Substitutions in a minibinder against a bacterial FMN reductase-like protein

An arginine set in a loop beside a tyrosine is the landmark of this site on a bacterial NADPH-dependent FMN reductase-like domain-containing protein. From there the surface runs past two phenylalanines and a proline-leucine pair to a helix bearing charged and aromatic side chains.

Target sequence: MKVLAIFGSPRREGNTAQMMESALSAFPKEAEIHELYLGELTFSGCGPCRECKVVGNCVIDDDMQQVYKEMIWADIILFGTPAQFSDVSADIKKLMERTWWMKGALINKIGGYVISGRRYMESAQNTLHAFMLRHRMILGGSGALGFTFTEMGTLENDPLALRDAYYTGVRLVEMYELIYGGQ

Starting binder sequence: GIIDWDWDQIRREGEEWEKDMSVEQLEKELKFFEGRIAEFEEYADTELEYDQLEKYEYNYEITKRMYEEKKAQ

Backbone model:
């Protein structure tokens, strides 16, 4: 079981990271878990130059080349993002733009997500759903949403937000076993 | 849109999550739920946010039952 956890938050700590840690704790000990912190990577959005139509890969030589390898490697891709202006983080959106060339590479990979923020998370949820559907991924459920309502709010003591994140992980494992477990 | 919650699944998940919690841990969760519900009641204004309020209210009742049962031993 190969799991890629993509962190769209700018830091390794905080509300999004707590939800991601809870979700990842549901995975079996044997799972290979790779973590990508987009805030630690250097990459641009799509230009668009359209060179990928001819070459069959994005020609921009930046840290997205590592991200492509990890996404192709994974059976399960778990996104964690803060809600920023009611949508996914800028880094998550840039990543999504840079995957235009990956025609069919993500088919049947299992996708999941956690979102944390003050409020207004519908657009971020819809953006993640649209991304997964566009790549013909399998949605592992409705994801988990963590509402803080204040800038100083924390999810550390929100039993439902952390529980929903954990059970997002449980459902991803269950979906993996349903699809690949008969191998 | 309006979420059609699977209340049986939510109840089973809540009971499993809380089954080994102490009376003190359950009381802390109840206080947290009360505060979060009040925040939803004051600030929610989208269908998703109202659906989440409903989910928090349901889980409050689950945790309250678990607390009362644990407290009575």
């Amino acid at each position: 079981m190969k799991v890629l956890a993509i962190f769209g938050s700018p830091r390794r700590e905080g509300n999004t990271a707590q939800m991601m840690e809870s979700a990842l704790s549901a995975f079996p000990k044997e799972a290979e878990i790779h973590e990508l912190y987009l805030g630690e990577l250097t990459f641009s959005g799509c230009g668009p130059c359209r060179e990928c139509k001819v070459v069959g890969n994005c020609v921009i030589d930046d840290d997205m080349q590592q991200v492509y390898k990890e996404m192709i490697w994974a059976d399960i891709i778990l996104f964690g993002t803060p809600a920023q202006f009611s949508d996914v983080s800028a880094d998550i959106k840039k990543l999504m733009e840079r995957t235009w060339w990956m025609k069919g590479a993500l088919i049947n990979k299992i996708g999941g997500y956690v979102i944390s923020g003050r409020r207004y998370m519908e657009s971020a949820q819809n953006t993640l759903h649209a991304f997964m559907l566009r790549h013909r991924m399998i949605l592992g459920g409705s994801g988990a949403l963590g509402f803080t309502f204040t800038e100083m709010g924390t999810l550390e003591n929100d039993p439902l937000a952390l529980r929903d994140a954990y059970y997002t992980g449980v459902r991803l494992v269950e979906m993996y076993e349903l699809i690949y477990g008969g191998q | 849109g309006i979420i059609d919650w699977d209340w049986d699944q939510i109840r089973r998940e809540g009971e499993e999550w809380e089954k080994d919690m102490s009376v003190e841990q359950l009381e802390k969760e109840l206080k947290f739920f009360e505060g979060r519900i009040a925040e939803f009641e004051e600030y929610a204004d989208t269908e998703l946010e109202y659906d989440q309020l409903e989910k928090y209210e349901y889980n409050y009742e689950i945790t309250k039952r678990m607390y009362e049962e644990k407290k009575a031993q």

The binder has three helices and 73 residues, so every residue numbered above 100 belongs to the target. All structures and effects here come from comparing computer predictions, and none is measured. Each variant is made from the template, the best design so far, which is initially the starting binder.

1. Problem: Binder E13, in helix 1, rests on target Y167 and forms a salt bridge with R171, but lies near the like-charged D164. What does E13→I do? Solution: It is predicted to destabilize the complex and is dropped. Isoleucine touches R163, Y166 and Y167, but this packing may not repay the lost polar contacts, which include binder N59's hydrogen bond to R163.

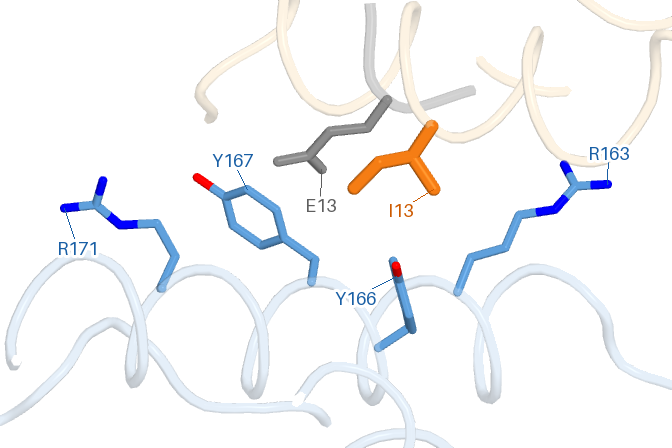
E13→I, with the old side chain gray, the new one orange, and target R163, Y166, Y167 and R171 blue. Only one of the repeated predictions is pictured each time, with dashes for its possible hydrogen bonds; the text counts only contacts that most of the models share.

2. Problem: Binder Y58, in helix 3, has no consistent target contact. How does Y58→F fare? Solution: Predicted binding is about the same, and the template stays. Phenylalanine also finds no partner, so the interface probably has no use for the hydroxyl.

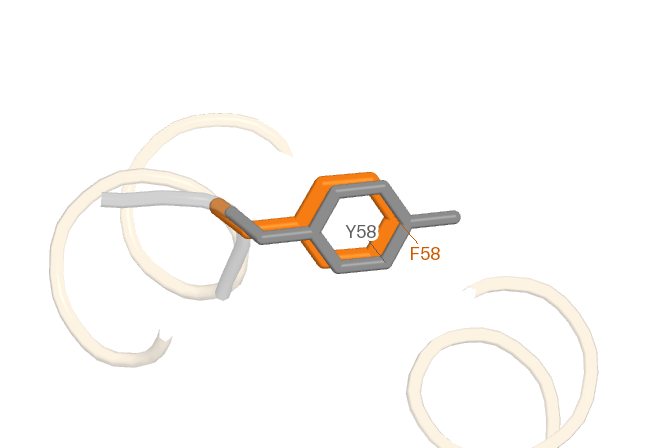
Y58→F, with no target residue near enough to draw.

3. Problem: Binder E47, also in helix 3, likewise lacks a steady partner. What follows from E47→Q? Solution: The variant comes out level in the prediction and is not kept. Glutamine makes no lasting contact either, suggesting that this charge matters little.

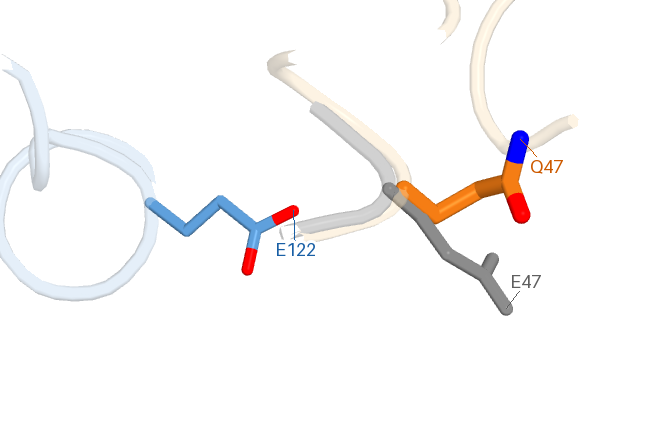
E47→Q near target E122.

4. Problem: In helix 3, binder E49 forms a salt bridge with target R119, touches F147 and hydrogen-bonds to the Y120 backbone, while N59 hydrogen-bonds to R163. What does E49→Q + N59→S do? Solution: The pair is predicted to stabilize the complex and enters the template. Q49 hydrogen-bonds to the R119 backbone, S59 keeps the bond to R163, and binder Y43 now leans on R119. An amide can donate a hydrogen bond where a carboxylate cannot, which may help, but this variant cannot assign credit to either substitution.

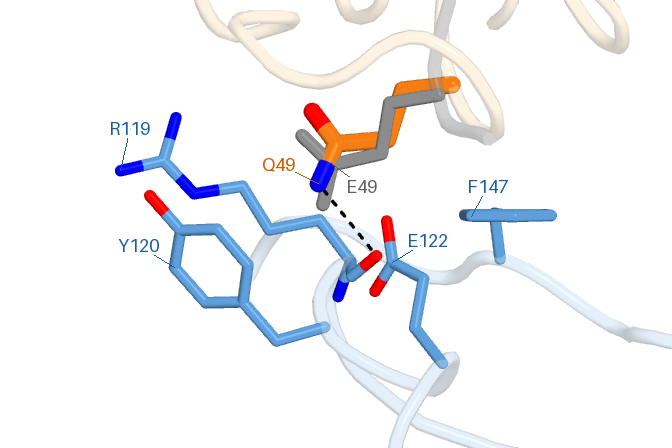
E49→Q among target R119, Y120, E122 and F147.

5. Problem: Binder E29, in helix 2, lies against target P159. How does E29→Y compare? Solution: It is predicted to bind about equally well, so E29 stays. Tyrosine meets the same proline, and its ring apparently adds nothing useful.

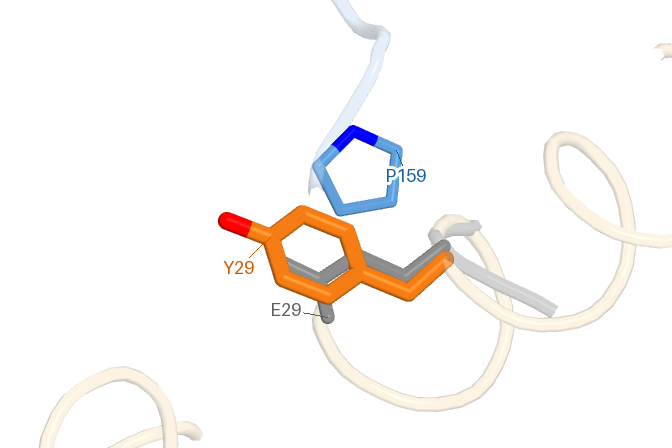
E29→Y beside target P159.

6. Problem: Binder Y56, in helix 3, hydrogen-bonds to target D158 and sits against it and L160. What happens with Y56→E? Solution: The prediction hardly moves, and Y56 stays. Glutamate keeps the L160 contact but brings negative charge near D158, while binder S59 also reaches L160. The contacts do not explain why this is tolerated.

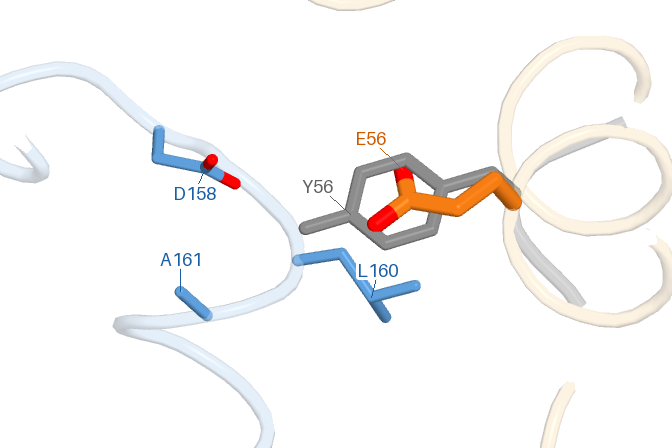
Y56→E with target D158, L160 and A161.

7. Problem: Binder K55, in helix 3, lies along target L160 and forms a salt bridge with D164. What does K55→Y bring? Solution: The variant is a far poorer predicted binder and is discarded. It cannot be placed reliably on the target, so its contacts are unknown. Plausibly, a rigid, neutral ring cannot replace lysine's flexible stem and charged tip.

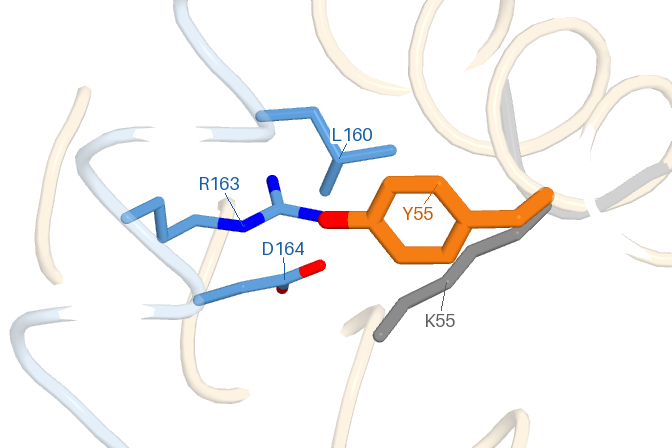
K55→Y laid onto the earlier design's pose, with target L160, R163 and D164.

8. Problem: Binder F32, in helix 2, covers target loop residues N157, D158 and P159. How does F32→A fare? Solution: It comes out ahead in the prediction and becomes the template. Alanine touches only P159, but helix 1 gains contacts: the E13 backbone hydrogen-bonds to Y167, W17 meets that ring, and E18 pairs with R163. Removing bulk may let the binder settle better against the target helix.

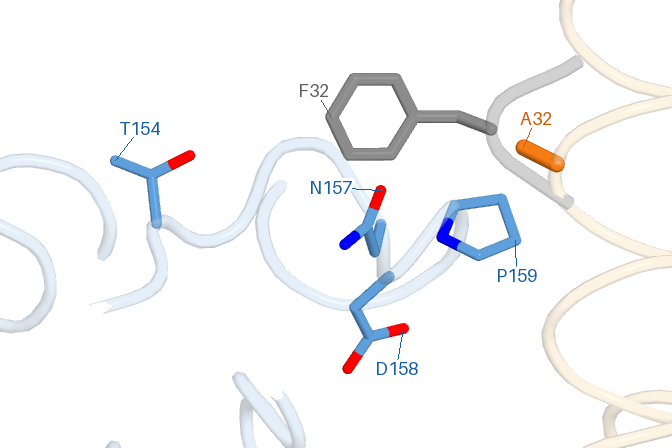
F32→A facing target T154, N157, D158 and P159.

9. Problem: Binder E13 now holds target Y167 through packing and a backbone hydrogen bond, while F33, in helix 2, covers P159 and L160. What does E13→Y + F33→M do? Solution: It is predicted to bind far worse, and the template stands. Y13 adds V170 and a hydrogen bond to E174, M33 keeps both partners, and binder K55 leaves L160. These contacts hardly account for so large a loss, and neither substitution can be blamed alone.

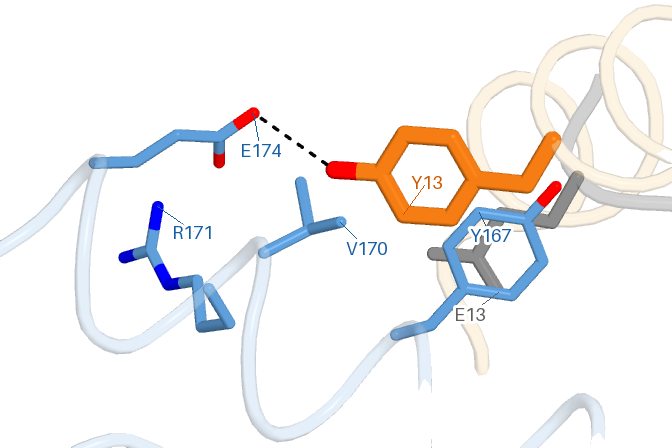
E13→Y with target Y167, V170, R171 and E174.

10. Problem: Binder Q49 rests on target R119 and hydrogen-bonds to its backbone. What follows from Q49→V? Solution: The substitution is predicted to destabilize the complex greatly and is rejected. The binder shifts, valine touches E122 instead, and binder R36 loses its bonds to the F147 and N157 backbones. Glutamine's hydrogen bond, which valine's side chain cannot make, may help position the binder.

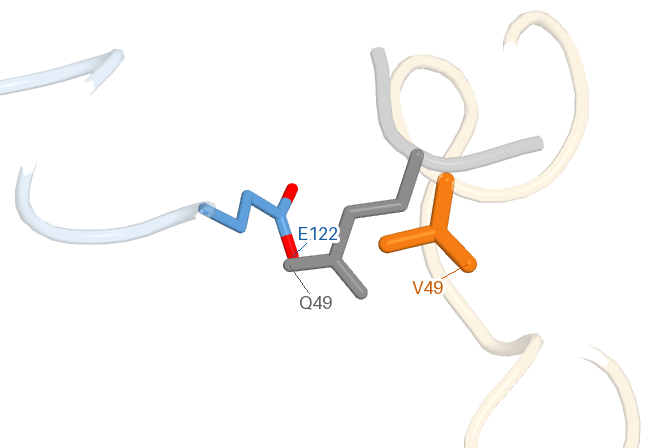
Q49→V near target E122, with the old binder laid onto the new pose.

11. Problem: Binder E18, in helix 1, forms a salt bridge with target R163. How does E18→L compare? Solution: Predicted binding is essentially unchanged, so E18 remains. Leucine only grazes R163, suggesting that the bridge contributes little, as is common for charge pairs exposed to water.

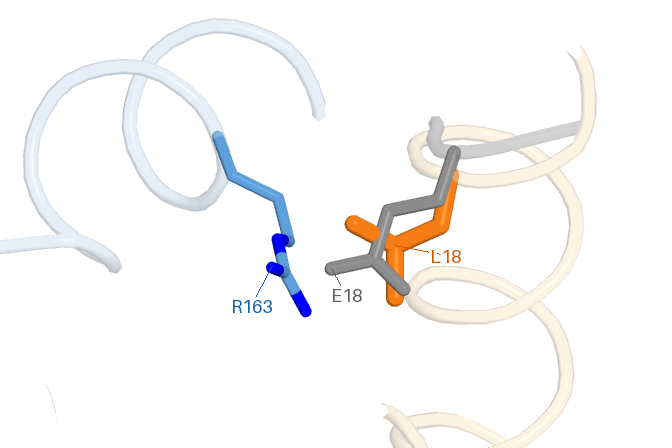
E18→L beside target R163.

12. Problem: Binder R36, in helix 2, hydrogen-bonds to the backbones of target F147 and N157 and pairs with D158. What does R36→M do? Solution: The variant ties with the template in the prediction and is not adopted. Methionine simply lies against N157 and D158. Arginine's polar bonds may only just repay the cost of stripping water from its charge.

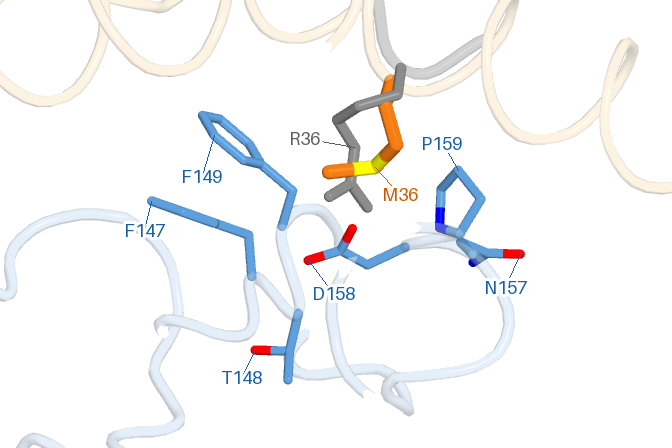
R36→M amid target F147, F149, N157 and D158.

13. Problem: Binder Q52, in helix 3, touches target F147. What happens with Q52→M? Solution: The result is a better predicted binder and the new template. Methionine spans L145 and F147, and binder Y56 also reaches F147. A flexible, nonpolar side chain probably suits this hydrophobic strand better than an amide does.

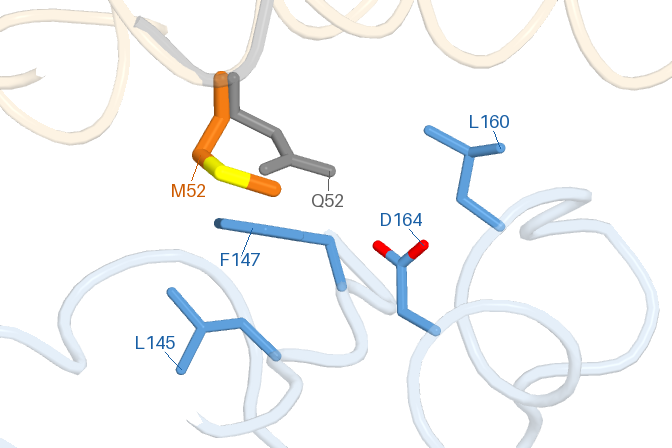
Q52→M with target L145, F147, L160 and D164.

14. Problem: With M52 in place, binder Q49 still touches target R119 and bonds to its backbone. How does Q49→V fare in this setting? Solution: It comes out behind in the prediction, though by less than before, and Q49 stays. Valine nestles against R119 and F147, but nonpolar contact again seems a poor exchange for the hydrogen bond.

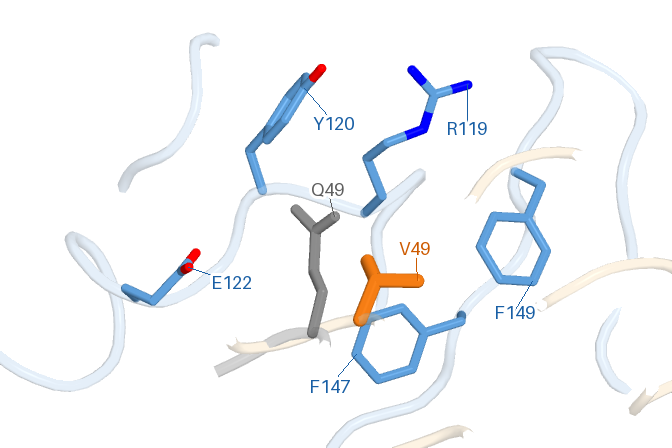
Q49→V among target R119, Y120, E122, F147 and F149.

15. Problem: Binder Y43, in helix 2, touches target R119, F149 and T150, and its backbone hydrogen-bonds to R119. What does Y43→Q bring? Solution: It is predicted to bind about as well, leaving the template unchanged. Glutamine keeps everything except T150. The ring seems dispensable, perhaps because the hydrogen bond comes from the main chain.

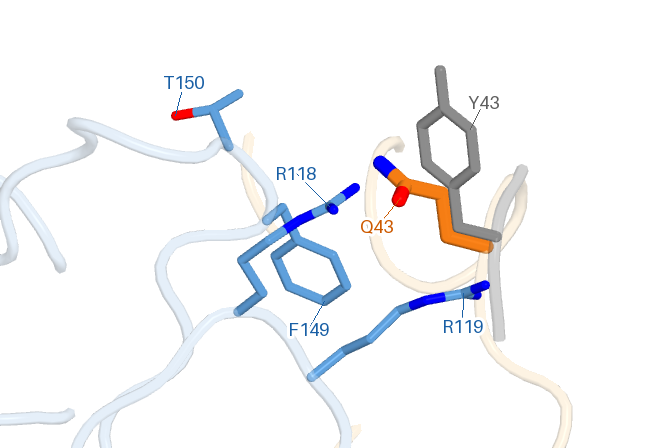
Y43→Q with target R118, R119, F149 and T150.

16. Problem: Binder A32 now touches target N157 and P159, while Q49 holds the R119 backbone. What follows from A32→V + Q49→R? Solution: The variant falls far behind in the prediction and is dropped. Valine keeps alanine's partners, but R49 puts positive charge beside R119, which loses its hydrogen bond to binder Y43 and its salt bridge to binder D45. Repulsion is a likely cause, although valine's share is not isolated.

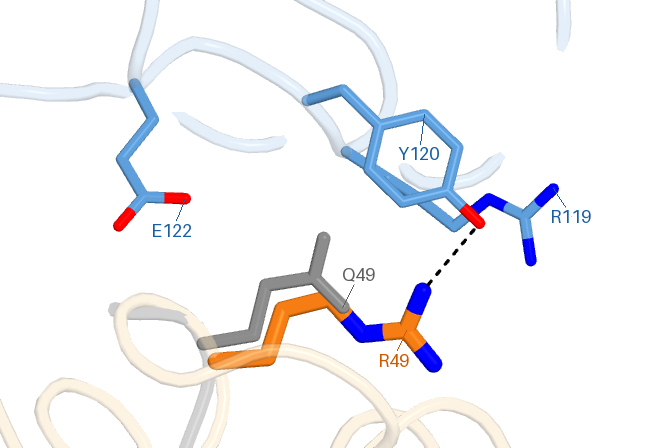
Q49→R near target R119, Y120 and E122.

17. Problem: Binder Q49 meets target R119 and its backbone with a neutral side chain. What does Q49→E, a return to the starting residue, do? Solution: It is predicted to bind worse, so Q49 is retained. Glutamate regains the R119 salt bridge and the bond to Y120, but the bond to the R119 backbone goes and binder M52 leaves L145. This single substitution suggests that glutamine contributed in variant 4, and that its backbone contact outweighs a charge pair.

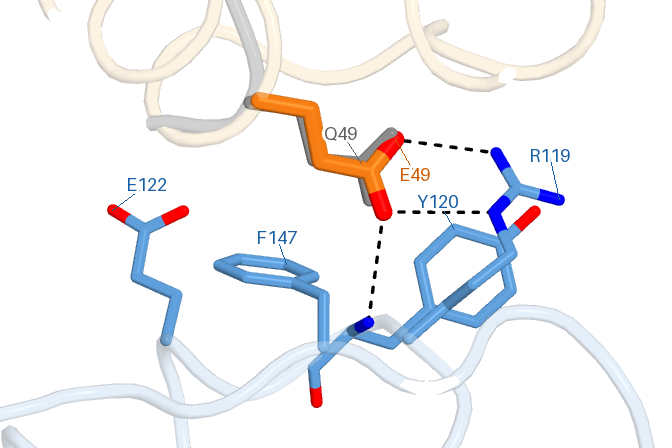
Q49→E among target R119, Y120, E122 and F147.

The best design is variant 13, which carries F32→A + E49→Q + Q52→M + N59→S. It is predicted to bind far better than the starting binder, and its interface is modelled with confidence.

Final binder sequence: GIIDWDWDQIRREGEEWEKDMSVEQLEKELKAFEGRIAEFEEYADTELQYDMLEKYEYSYEITKRMYEEKKAQ

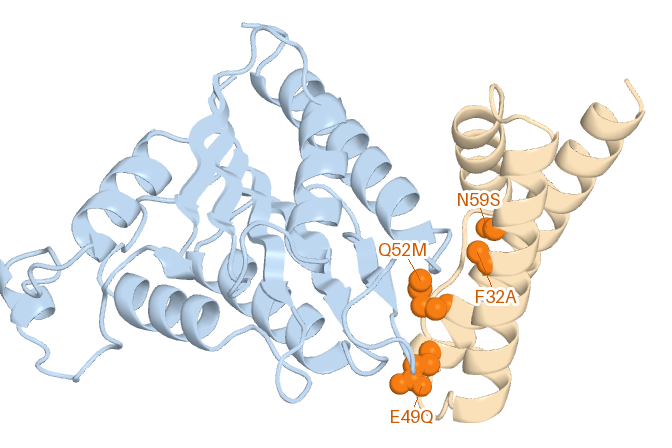
The whole final complex, with the target pale blue, the binder pale orange, and side chains that differ from the start as orange spheres.

Against this target, the predictions favor an interface carried by binder positions 49, 52 and 55 in helix 3. Position 49 does best with glutamine, the only residue tried there that hydrogen-bonds to the target's R119 backbone. Position 52 favors nonpolar methionine over L145 and F147, and position 55 favors lysine reaching across L160 to D164. In helix 2, small alanine is preferred to phenylalanine at position 32, facing P159. Binder W17, F33, F40, D45 and L48 add modelled contacts, though none is tested alone.

The predictions disfavor valine or glutamate at 49, and probably arginine too, along with tyrosine at 55 and isoleucine in place of glutamate at 13. They are indifferent to the single substitutions tried at 18, 29, 36, 43, 47, 56 and 58. A salt bridge or a large ring is therefore no guarantee of better predicted binding, and each has to be judged by how it fits its own patch of the target.